# Side chains at the interface between a minibinder and an archaeal GTP-binding protein

Our target is a GTP-binding protein from Archaea, possibly a single domain of it: MGDPQSVHIKMVIIGDGAVGKTSIAKRYLREGYRKEYIRTIGADFYMQKRIYGLELDSFTIHWMIWDLSGQATFNNVRKMFYKGAKAALLVFDISRPETYYNLPNWINEFWQKAGGSYPFVLVANKSDLRGTEYDNVPRSSGKKYAKILSEYAGFEVPCIETSALENWNIDESFRKLTNVIFEWAKRASLI

Our starting design is a minibinder of 63 residues: MTLVERLWAEIEEKAEQAKASTDKEEKGTLMIAMGNLLHEIMVESDEDPYELFDRFKEIAKRI

A model of the two together, with the target as the first chain:
Amino acid sequence: MGDPQSVHIKMVIIGDGAVGKTSIAKRYLREGYRKEYIRTIGADFYMQKRIYGLELDSFTIHWMIWDLSGQATFNNVRKMFYKGAKAALLVFDISRPETYYNLPNWINEFWQKAGGSYPFVLVANKSDLRGTEYDNVPRSSGKKYAKILSEYAGFEVPCIETSALENWNIDESFRKLTNVIFEWAKRASLI
Amino acid sequence: MTLVERLWAEIEEKAEQAKASTDKEEKGTLMIAMGNLLHEIMVESDEDPYELFDRFKEIAKRI
Repeated sequence: MGDPQSVHIKMVIIGDGAVGKTSIAKRYLREGYRKEYIRTIGADFYMQKRIYGLELDSFTIHWMIWDLSGQATFNNVRKMFYKGAKAALLVFDISRPETYYNLPNWINEFWQKAGGSYPFVLVANKSDLRGTEYDNVPRSSGKKYAKILSEYAGFEVPCIETSALENWNIDESFRKLTNVIFEWAKRASLI
Repeated sequence: MTLVERLWAEIEEKAEQAKASTDKEEKGTLMIAMGNLLHEIMVESDEDPYELFDRFKEIAKRI
């Protein structure tokens, strides 16, 4: 009897304030589909079922997506936020270079507080601003840093250009994260 | 008590603490801890994750 494989993964969306974390999460929930979320003080979390399948095999991910809504300045809130997280989207805003330069702090916090070098995808958000006066972090910067991170982490860290405003590549970000999780789990002999 | 039953009891206890609190940091920490407990329940339980989420939402509404 072919039971579909099912996993439950807590993941976090992290990055500086106003980089578009909440907008990414809301876009992924697919308006008009069953949308499950809870708004809390300092964080929101969402549930999303995603089914991946090859012709003879299927695989289901039940995402628990955690988003620090507003500013979570309290260390105890941040500690609980990361507890049990096994994956992340690490988001910066291509129009605000400081959000790119702060990325190492977010990676260190994620791995330290989650308790392991878990997979993530680097997300260069607000890519709808490419070609405008707000095009301030080149595509090459994100790609170069992702390559450095991949070497450091020992697994592929993709960088993907997104726009929550225009709904560019939001689904693709989660698809890439799923692929990195699979690759990571294979190397750890978990699958 | 089963593990899942104890985890739900822990959620209920934290919900009551959060309801009584006037400290935003304490309320936030408690609500996040409740969400982590829900994730543990979803890992351990054979129940439909959406039904578990619905039960959690009813508890969280009371805060």

The binder lays its second and third helices across a patch of target strands, with a helix and loops alongside. There the target offers hydrophobic side chains, including Ile38, Phe45, Met47, Met64, Trp66, Val77 and Met80, and charged ones, including Lys10, Arg34 and Glu36.

Every structure and binding outcome here is computed, not measured. We compare each variant with the parent sequence, meaning the best design up to that point.

## Polar contacts on helices 2 and 3

The Asn36→Ile + Asp54→Phe variant, modelled in complex with the target, is seemingly a far weaker binder. In the parent sequence, Asn36 on helix 2 hydrogen-bonds to the target's Lys10 and Met80 backbone, while Asp54 on helix 3 forms a salt bridge with target Arg34. Hydrophobic side chains can do neither job. The variant cannot be placed reliably on the target, however, and we cannot divide the blame between the replacements.

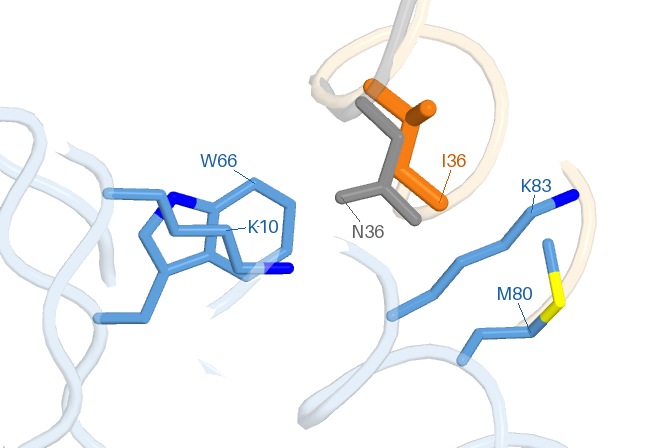
Asn36→Ile is shown with the old side chain in gray, the new one in orange, and target Lys10, Trp66, Met80 and Lys83 in blue. These views use one predicted model apiece and draw its polar contacts as dashes; some don't hold up in repeat predictions, and the text doesn't count them.

After Tyr50→Glu, predicted binding to the target is improved. The tyrosine on helix 3 rests against target Arg34, Glu36, Met47 and Lys49. Glutamate covers less of that surface, but it stays against Met47 and forms a salt bridge with Arg34. A smaller polar group may suit this charged patch. This variant becomes the parent sequence.

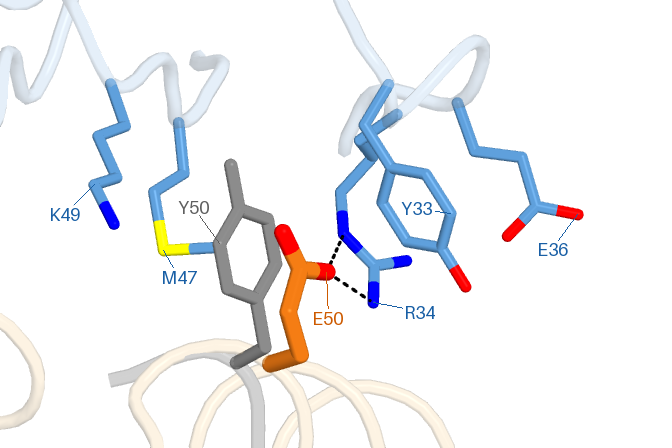
Tyr50→Glu is shown beside target Arg34, Glu36, Met47 and Lys49.

## The start of helix 2

Gly28→Lys is predicted to be strongly affinity-reducing. The glycine only grazes target Ile41 and Val77, whereas lysine presses against both and against Gly42. Meanwhile, binder Lys24 leaves target Phe74, and binder Glu25 loses its hydrogen bonding to target Asn76. A plausible reading is that the added side chain keeps this end of the helix from settling into place.

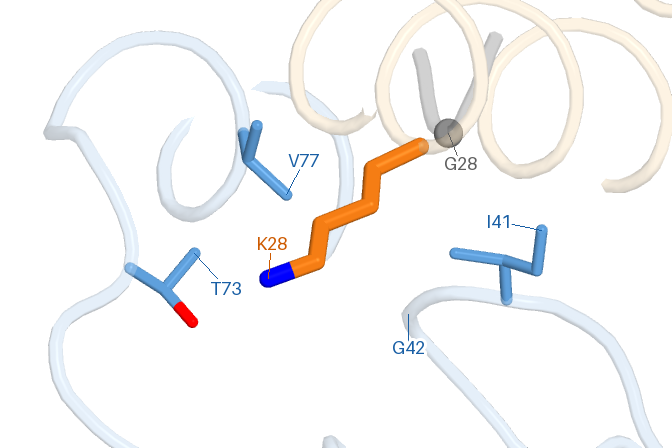
Gly28→Lys appears among target Ile41, Gly42, Thr73 and Val77.

The Lys24→Trp variant, modelled with the target, seems a much weaker binder. Lysine lies against target Phe74, while tryptophan meets target Ile41 instead. The bulky ring may fit these loops poorly, although the exchange of partners hardly explains so large a drop.

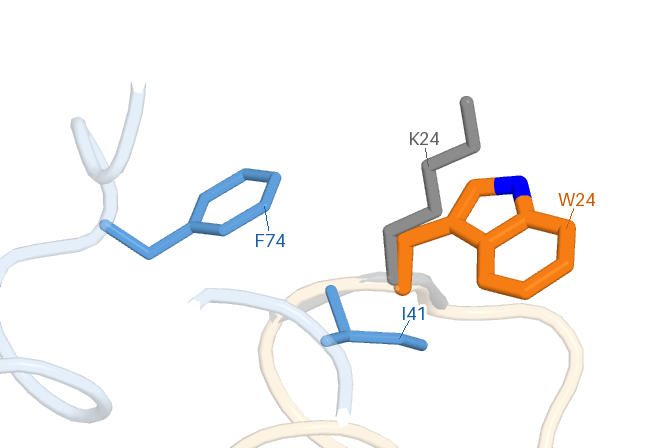
Lys24→Trp is drawn with target Ile41 and Phe74.

## Helix 3 and the middle of helix 2

Computed binding after Glu50→Asn is essentially unchanged, so the parent sequence keeps glutamate. Asparagine gives up the salt bridge to target Arg34 and the contact with target Met47, but it hydrogen-bonds to that same arginine. Apparently a neutral polar partner serves about as well as a charged one.

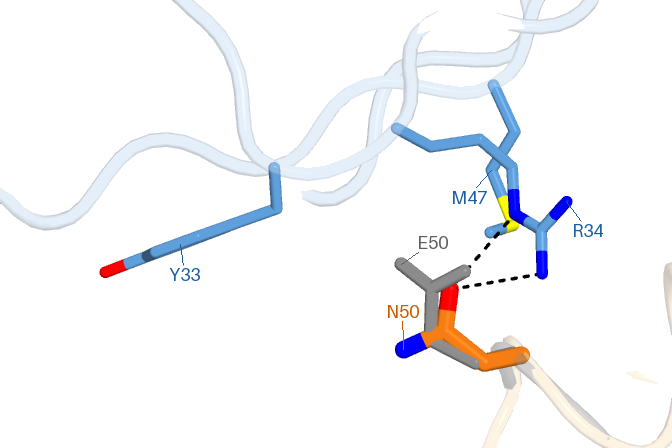
Glu50→Asn is shown near target Tyr33, Arg34 and Met47.

The prediction for Gly28→Leu + Phe56→Val is reduced affinity. Leucine leans on target Val77, and binder Lys24 and Glu25 again lose contacts with target Phe74 and Asn76. On helix 3, phenylalanine reaches target Ile38 and Phe45, whereas the shorter valine finds no lasting partner. Crowding at one position, a gap at the other, or both could be responsible.

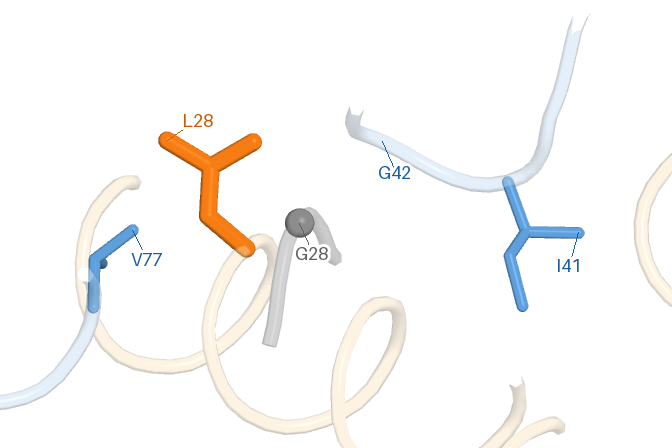
Gly28→Leu appears with target Ile41, Gly42 and Val77.

Modelled in the complex, the Ile32→Leu + Glu50→Tyr variant is seemingly a stronger binder, and it becomes the parent sequence. Isoleucine on helix 2 touches target Trp66, Val77 and Met80. Leucine keeps these and adds Gly42, Ala43, Phe45 and Phe81. The returning tyrosine trades the salt bridge for broad contact and a hydrogen bond to the backbone of target Lys49.

Notice that this design differs from the start only by Leu32, yet it outranks a design that already beats the start. That points to a benefit from leucine, perhaps because branching farther from the backbone fits this hydrophobic surface better. It does not tell us whether the return to tyrosine helps.

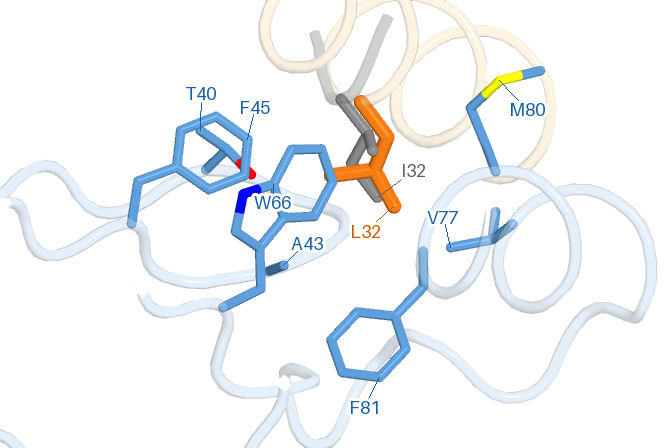
Ile32→Leu is shown among target residues including Phe45, Trp66, Val77, Met80 and Phe81.

After Phe56→Ile, predicted binding is reduced. The ring lies against target Ile38 and Phe45, while isoleucine only brushes Ile38. Binder Leu32 also loses touch with target Gly42 and Phe45. A side chain branched close to the backbone seems a poor substitute for the reach of a flat ring.

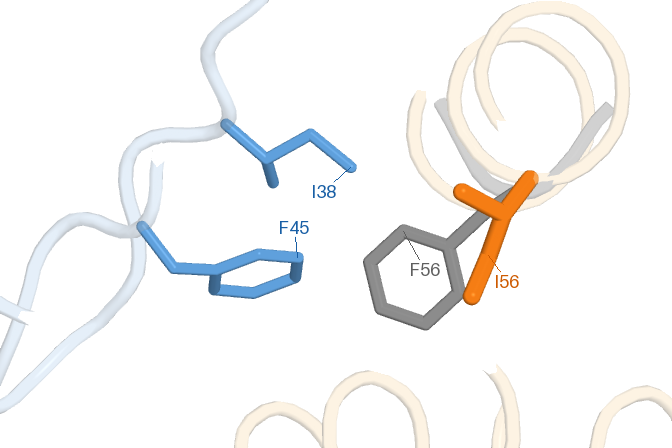
Phe56→Ile is drawn beside target Ile38 and Phe45.

## Helix 1 and the flank of helix 2

Leu3→Lys is predicted to be affinity-neutral, and it is not carried forward. This position is on helix 1, and neither side chain makes sustained contact with the target, which probably explains why a new charge matters so little.

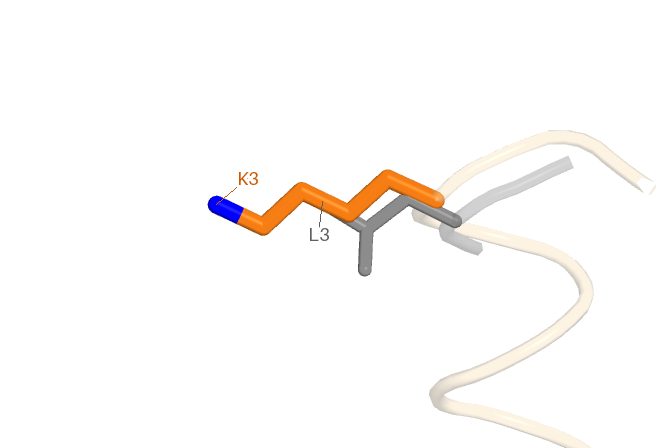
Leu3→Lys is shown with no target residue near enough to draw.

The Ala33→Leu variant, as modelled, appears to be a weaker binder. Alanine sits against target Met80, yet the larger leucine scarcely reaches it, and binder Met31 loses contact with target Ile41. The extra bulk may disturb a fit that a methyl group already provides.

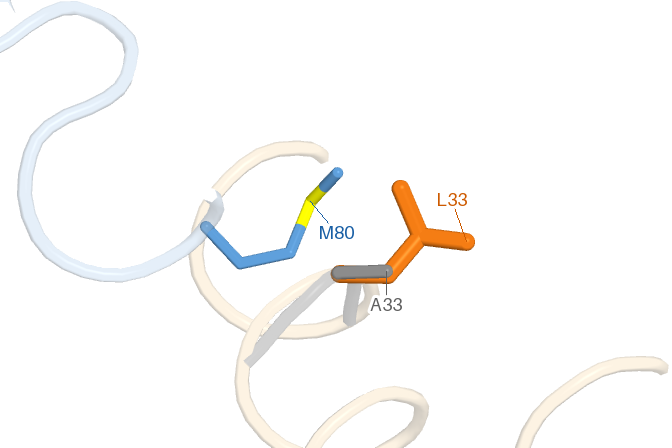
Ala33→Leu appears next to target Met80.

## The face of helix 3

Expected binding after Phe53→Asn is sharply reduced. Phenylalanine spreads across the target's Glu36, Tyr37, Ile38, Phe45, Met47 and Met64. Asparagine retains Met47 and hydrogen-bonds to Glu36, but lets go of the rest. The new polar bond probably cannot repay the loss of so much hydrophobic packing.

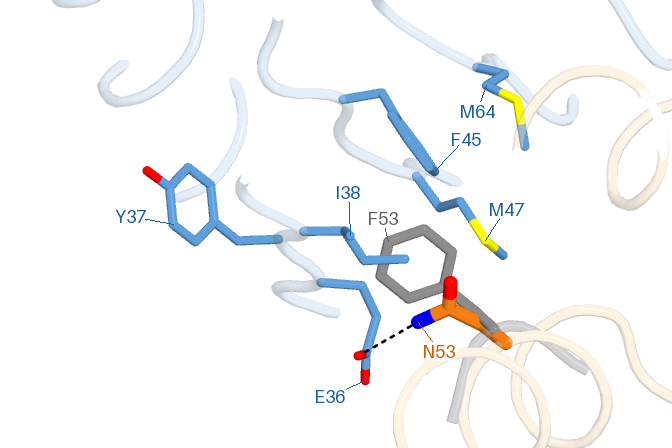
Phe53→Asn is shown with target Glu36, Tyr37, Ile38, Phe45, Met47 and Met64.

Phe56→His is computed to be affinity-enhancing, and it joins Leu32 in the parent sequence. Histidine leaves target Ile38 and Phe45 to lie against target Glu36. Helix 2 rearranges its contacts too: binder Met31 and Leu32 take up target Ile38, and binder Lys24 meets target Thr40, although other contacts go, including that of binder Lys27 with target Ile41.

Histidine keeps a flat ring while adding polarity, which may suit an acidic neighbour. The gain could come from that pairing or from the wider repacking.

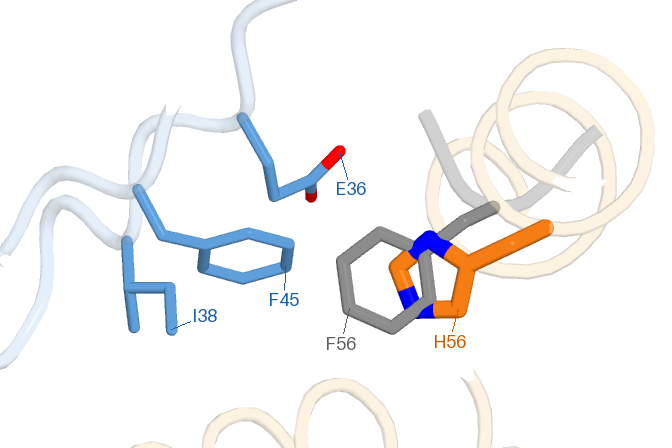
Phe56→His is drawn with target Glu36, Ile38 and Phe45.

## Both ends of helix 2

The His39→Thr variant, modelled against the target, is seemingly a weaker binder. Histidine lies along the target strand carrying His8, Ile9 and Lys10. Threonine makes only a glancing contact with target Met64, and is presumably too short to cover that strand.

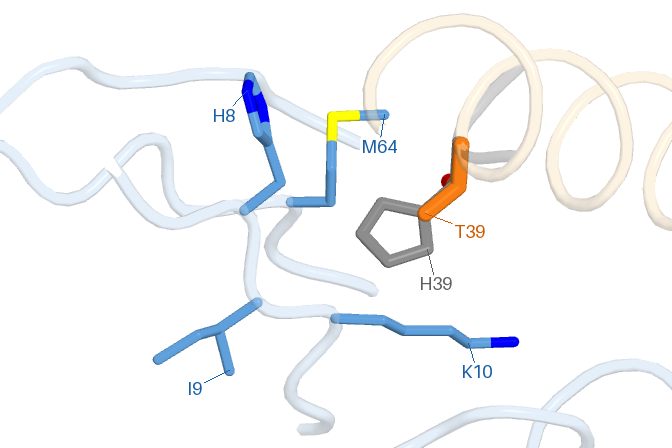
His39→Thr appears beside target His8, Ile9, Lys10 and Met64.

After Lys27→Gln, predicted binding is about the same, and lysine stays. Both side chains rest against target Thr40, which suggests that this contact does not depend on a positive charge.

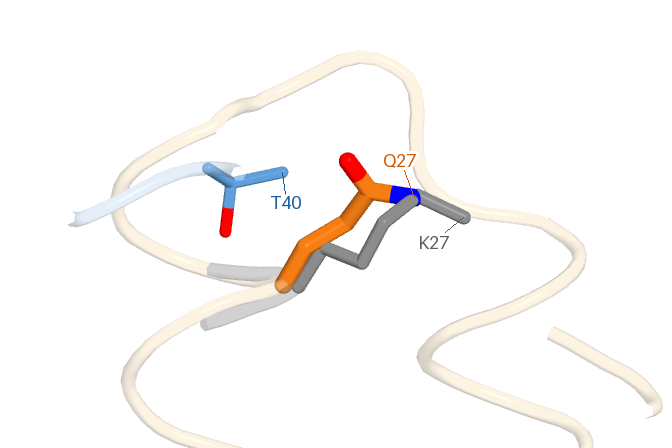
Lys27→Gln is shown next to target Thr40.

## Helix 3 against the target's strands

Phe53→Tyr + Ala60→Ser is predicted to be affinity-reducing. Tyrosine keeps most of the phenylalanine's neighbours and hydrogen-bonds to the backbone of target Lys35 and Glu36, but loses target Met64. Serine hydrogen-bonds to target Glu36, which alanine only skims. Hydroxyl groups must shed water to make such bonds, and that cost may outweigh the return here, though we cannot assign it to either replacement alone.

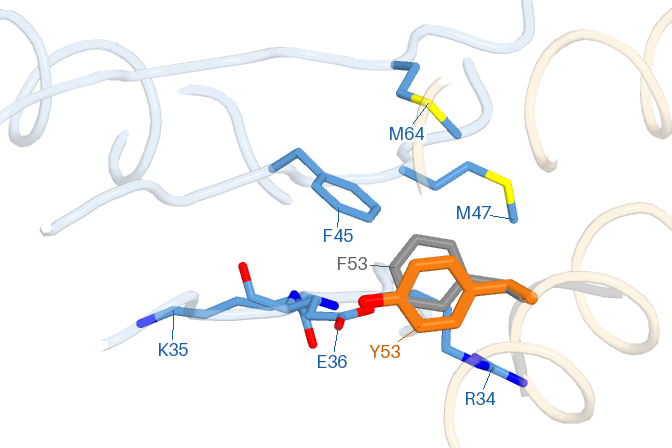
Phe53→Tyr is drawn among target Arg34, Lys35, Glu36, Phe45, Met47 and Met64.

The modelled Phe53→Val variant seems a far weaker binder. Valine touches target Glu36, Ile38 and Met47, but lacks the ring's contacts with Arg34, Lys35, Phe45 and Met64. Binder Met31 and Leu32 also come away from target Ile38. Taken with the asparagine result, this suggests that the position needs the size and shape of the ring as well as its hydrophobicity.

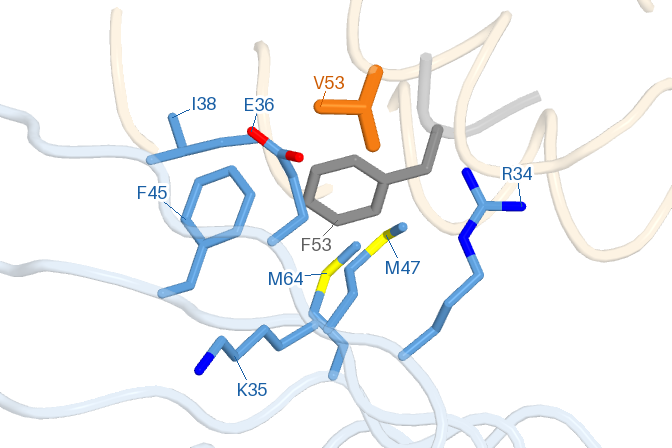
Phe53→Val appears with target residues including Glu36, Ile38, Phe45, Met47 and Met64.

## The inner face of helix 2

Computed binding after Gly28→Asn is greatly reduced. Glycine sits just within reach of target Ile38, Thr40 and Ile41. Asparagine hydrogen-bonds to Thr40 and leans on Ile41, while binder Lys24 loses its own contact with that threonine. Charged, hydrophobic and neutral polar side chains here have all accompanied a loss, the leucine as part of a pair, so lack of room is the likeliest common cause.

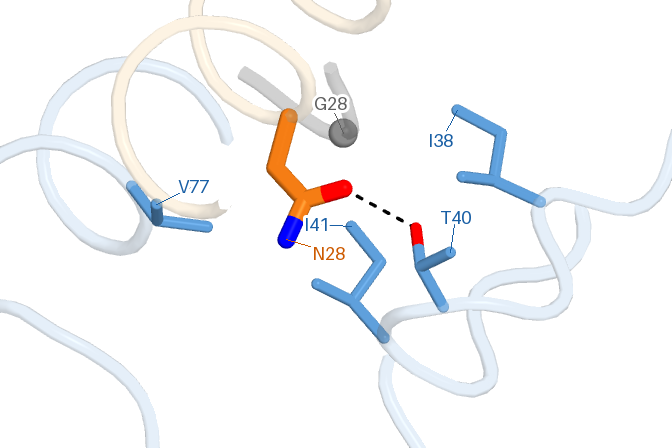
Gly28→Asn is shown near target Ile38, Thr40, Ile41 and Val77.

The prediction for Leu32→Val + Asn36→Asp is a large loss of affinity. Valine holds on to target Trp66 and Met80 but falls short of Ile38, Ile41 and Val77. Aspartate forms a salt bridge with target Lys10, yet gives up the contact with Trp66 and the hydrogen bond to the Met80 backbone, for which it lacks asparagine's amide donor. Either replacement could account for the drop.

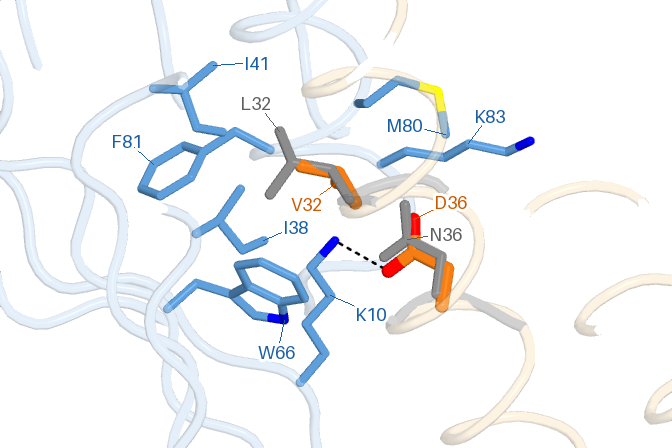
Leu32→Val + Asn36→Asp is drawn with target residues including Lys10, Ile38, Ile41, Trp66 and Met80.

## The interface as a whole

The best design of the series carries Ile32→Leu + Phe56→His, with tyrosine at position 50 as in the start. It is predicted to bind far better than the starting design, and its interface is modelled with confidence.

Its sequence is: MTLVERLWAEIEEKAEQAKASTDKEEKGTLMLAMGNLLHEIMVESDEDPYELFDRHKEIAKRI

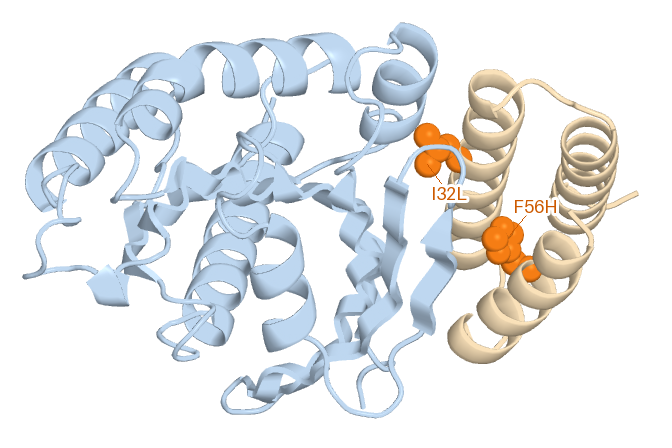
The whole final complex is shown with the target in pale blue, the binder in pale orange, and the side chains from Ile32→Leu + Phe56→His as orange spheres.

So what does this target want from a binder? The predictions favor a hydrophobic anchor on each contacting helix: Leu32 against the target's Ile38, Ile41, Trp66, Val77 and Met80, and Phe53 against its Phe45, Met47 and Met64. Around these, they favor histidine at binder position 56 beside target Glu36, and histidine at 39 along the target strand from His8 to Lys10. Binder Asn36 looks worth keeping for its hydrogen bonds, although it is only ever replaced alongside another residue.

The predictions also favor staying small where helix 2 comes close to the target, with glycine at 28 and alanine at 33. There is more freedom at binder positions 3 and 27, and at 50, where glutamate or asparagine can engage target Arg34, though neither is tested alongside Leu32. What they disfavor is a side chain at 28, tryptophan at 24, and short or branched substitutes for the rings at 39, 53 and 56. On this surface, an added hydrogen bond or salt bridge is not expected to make up for a weakened hydrophobic anchor.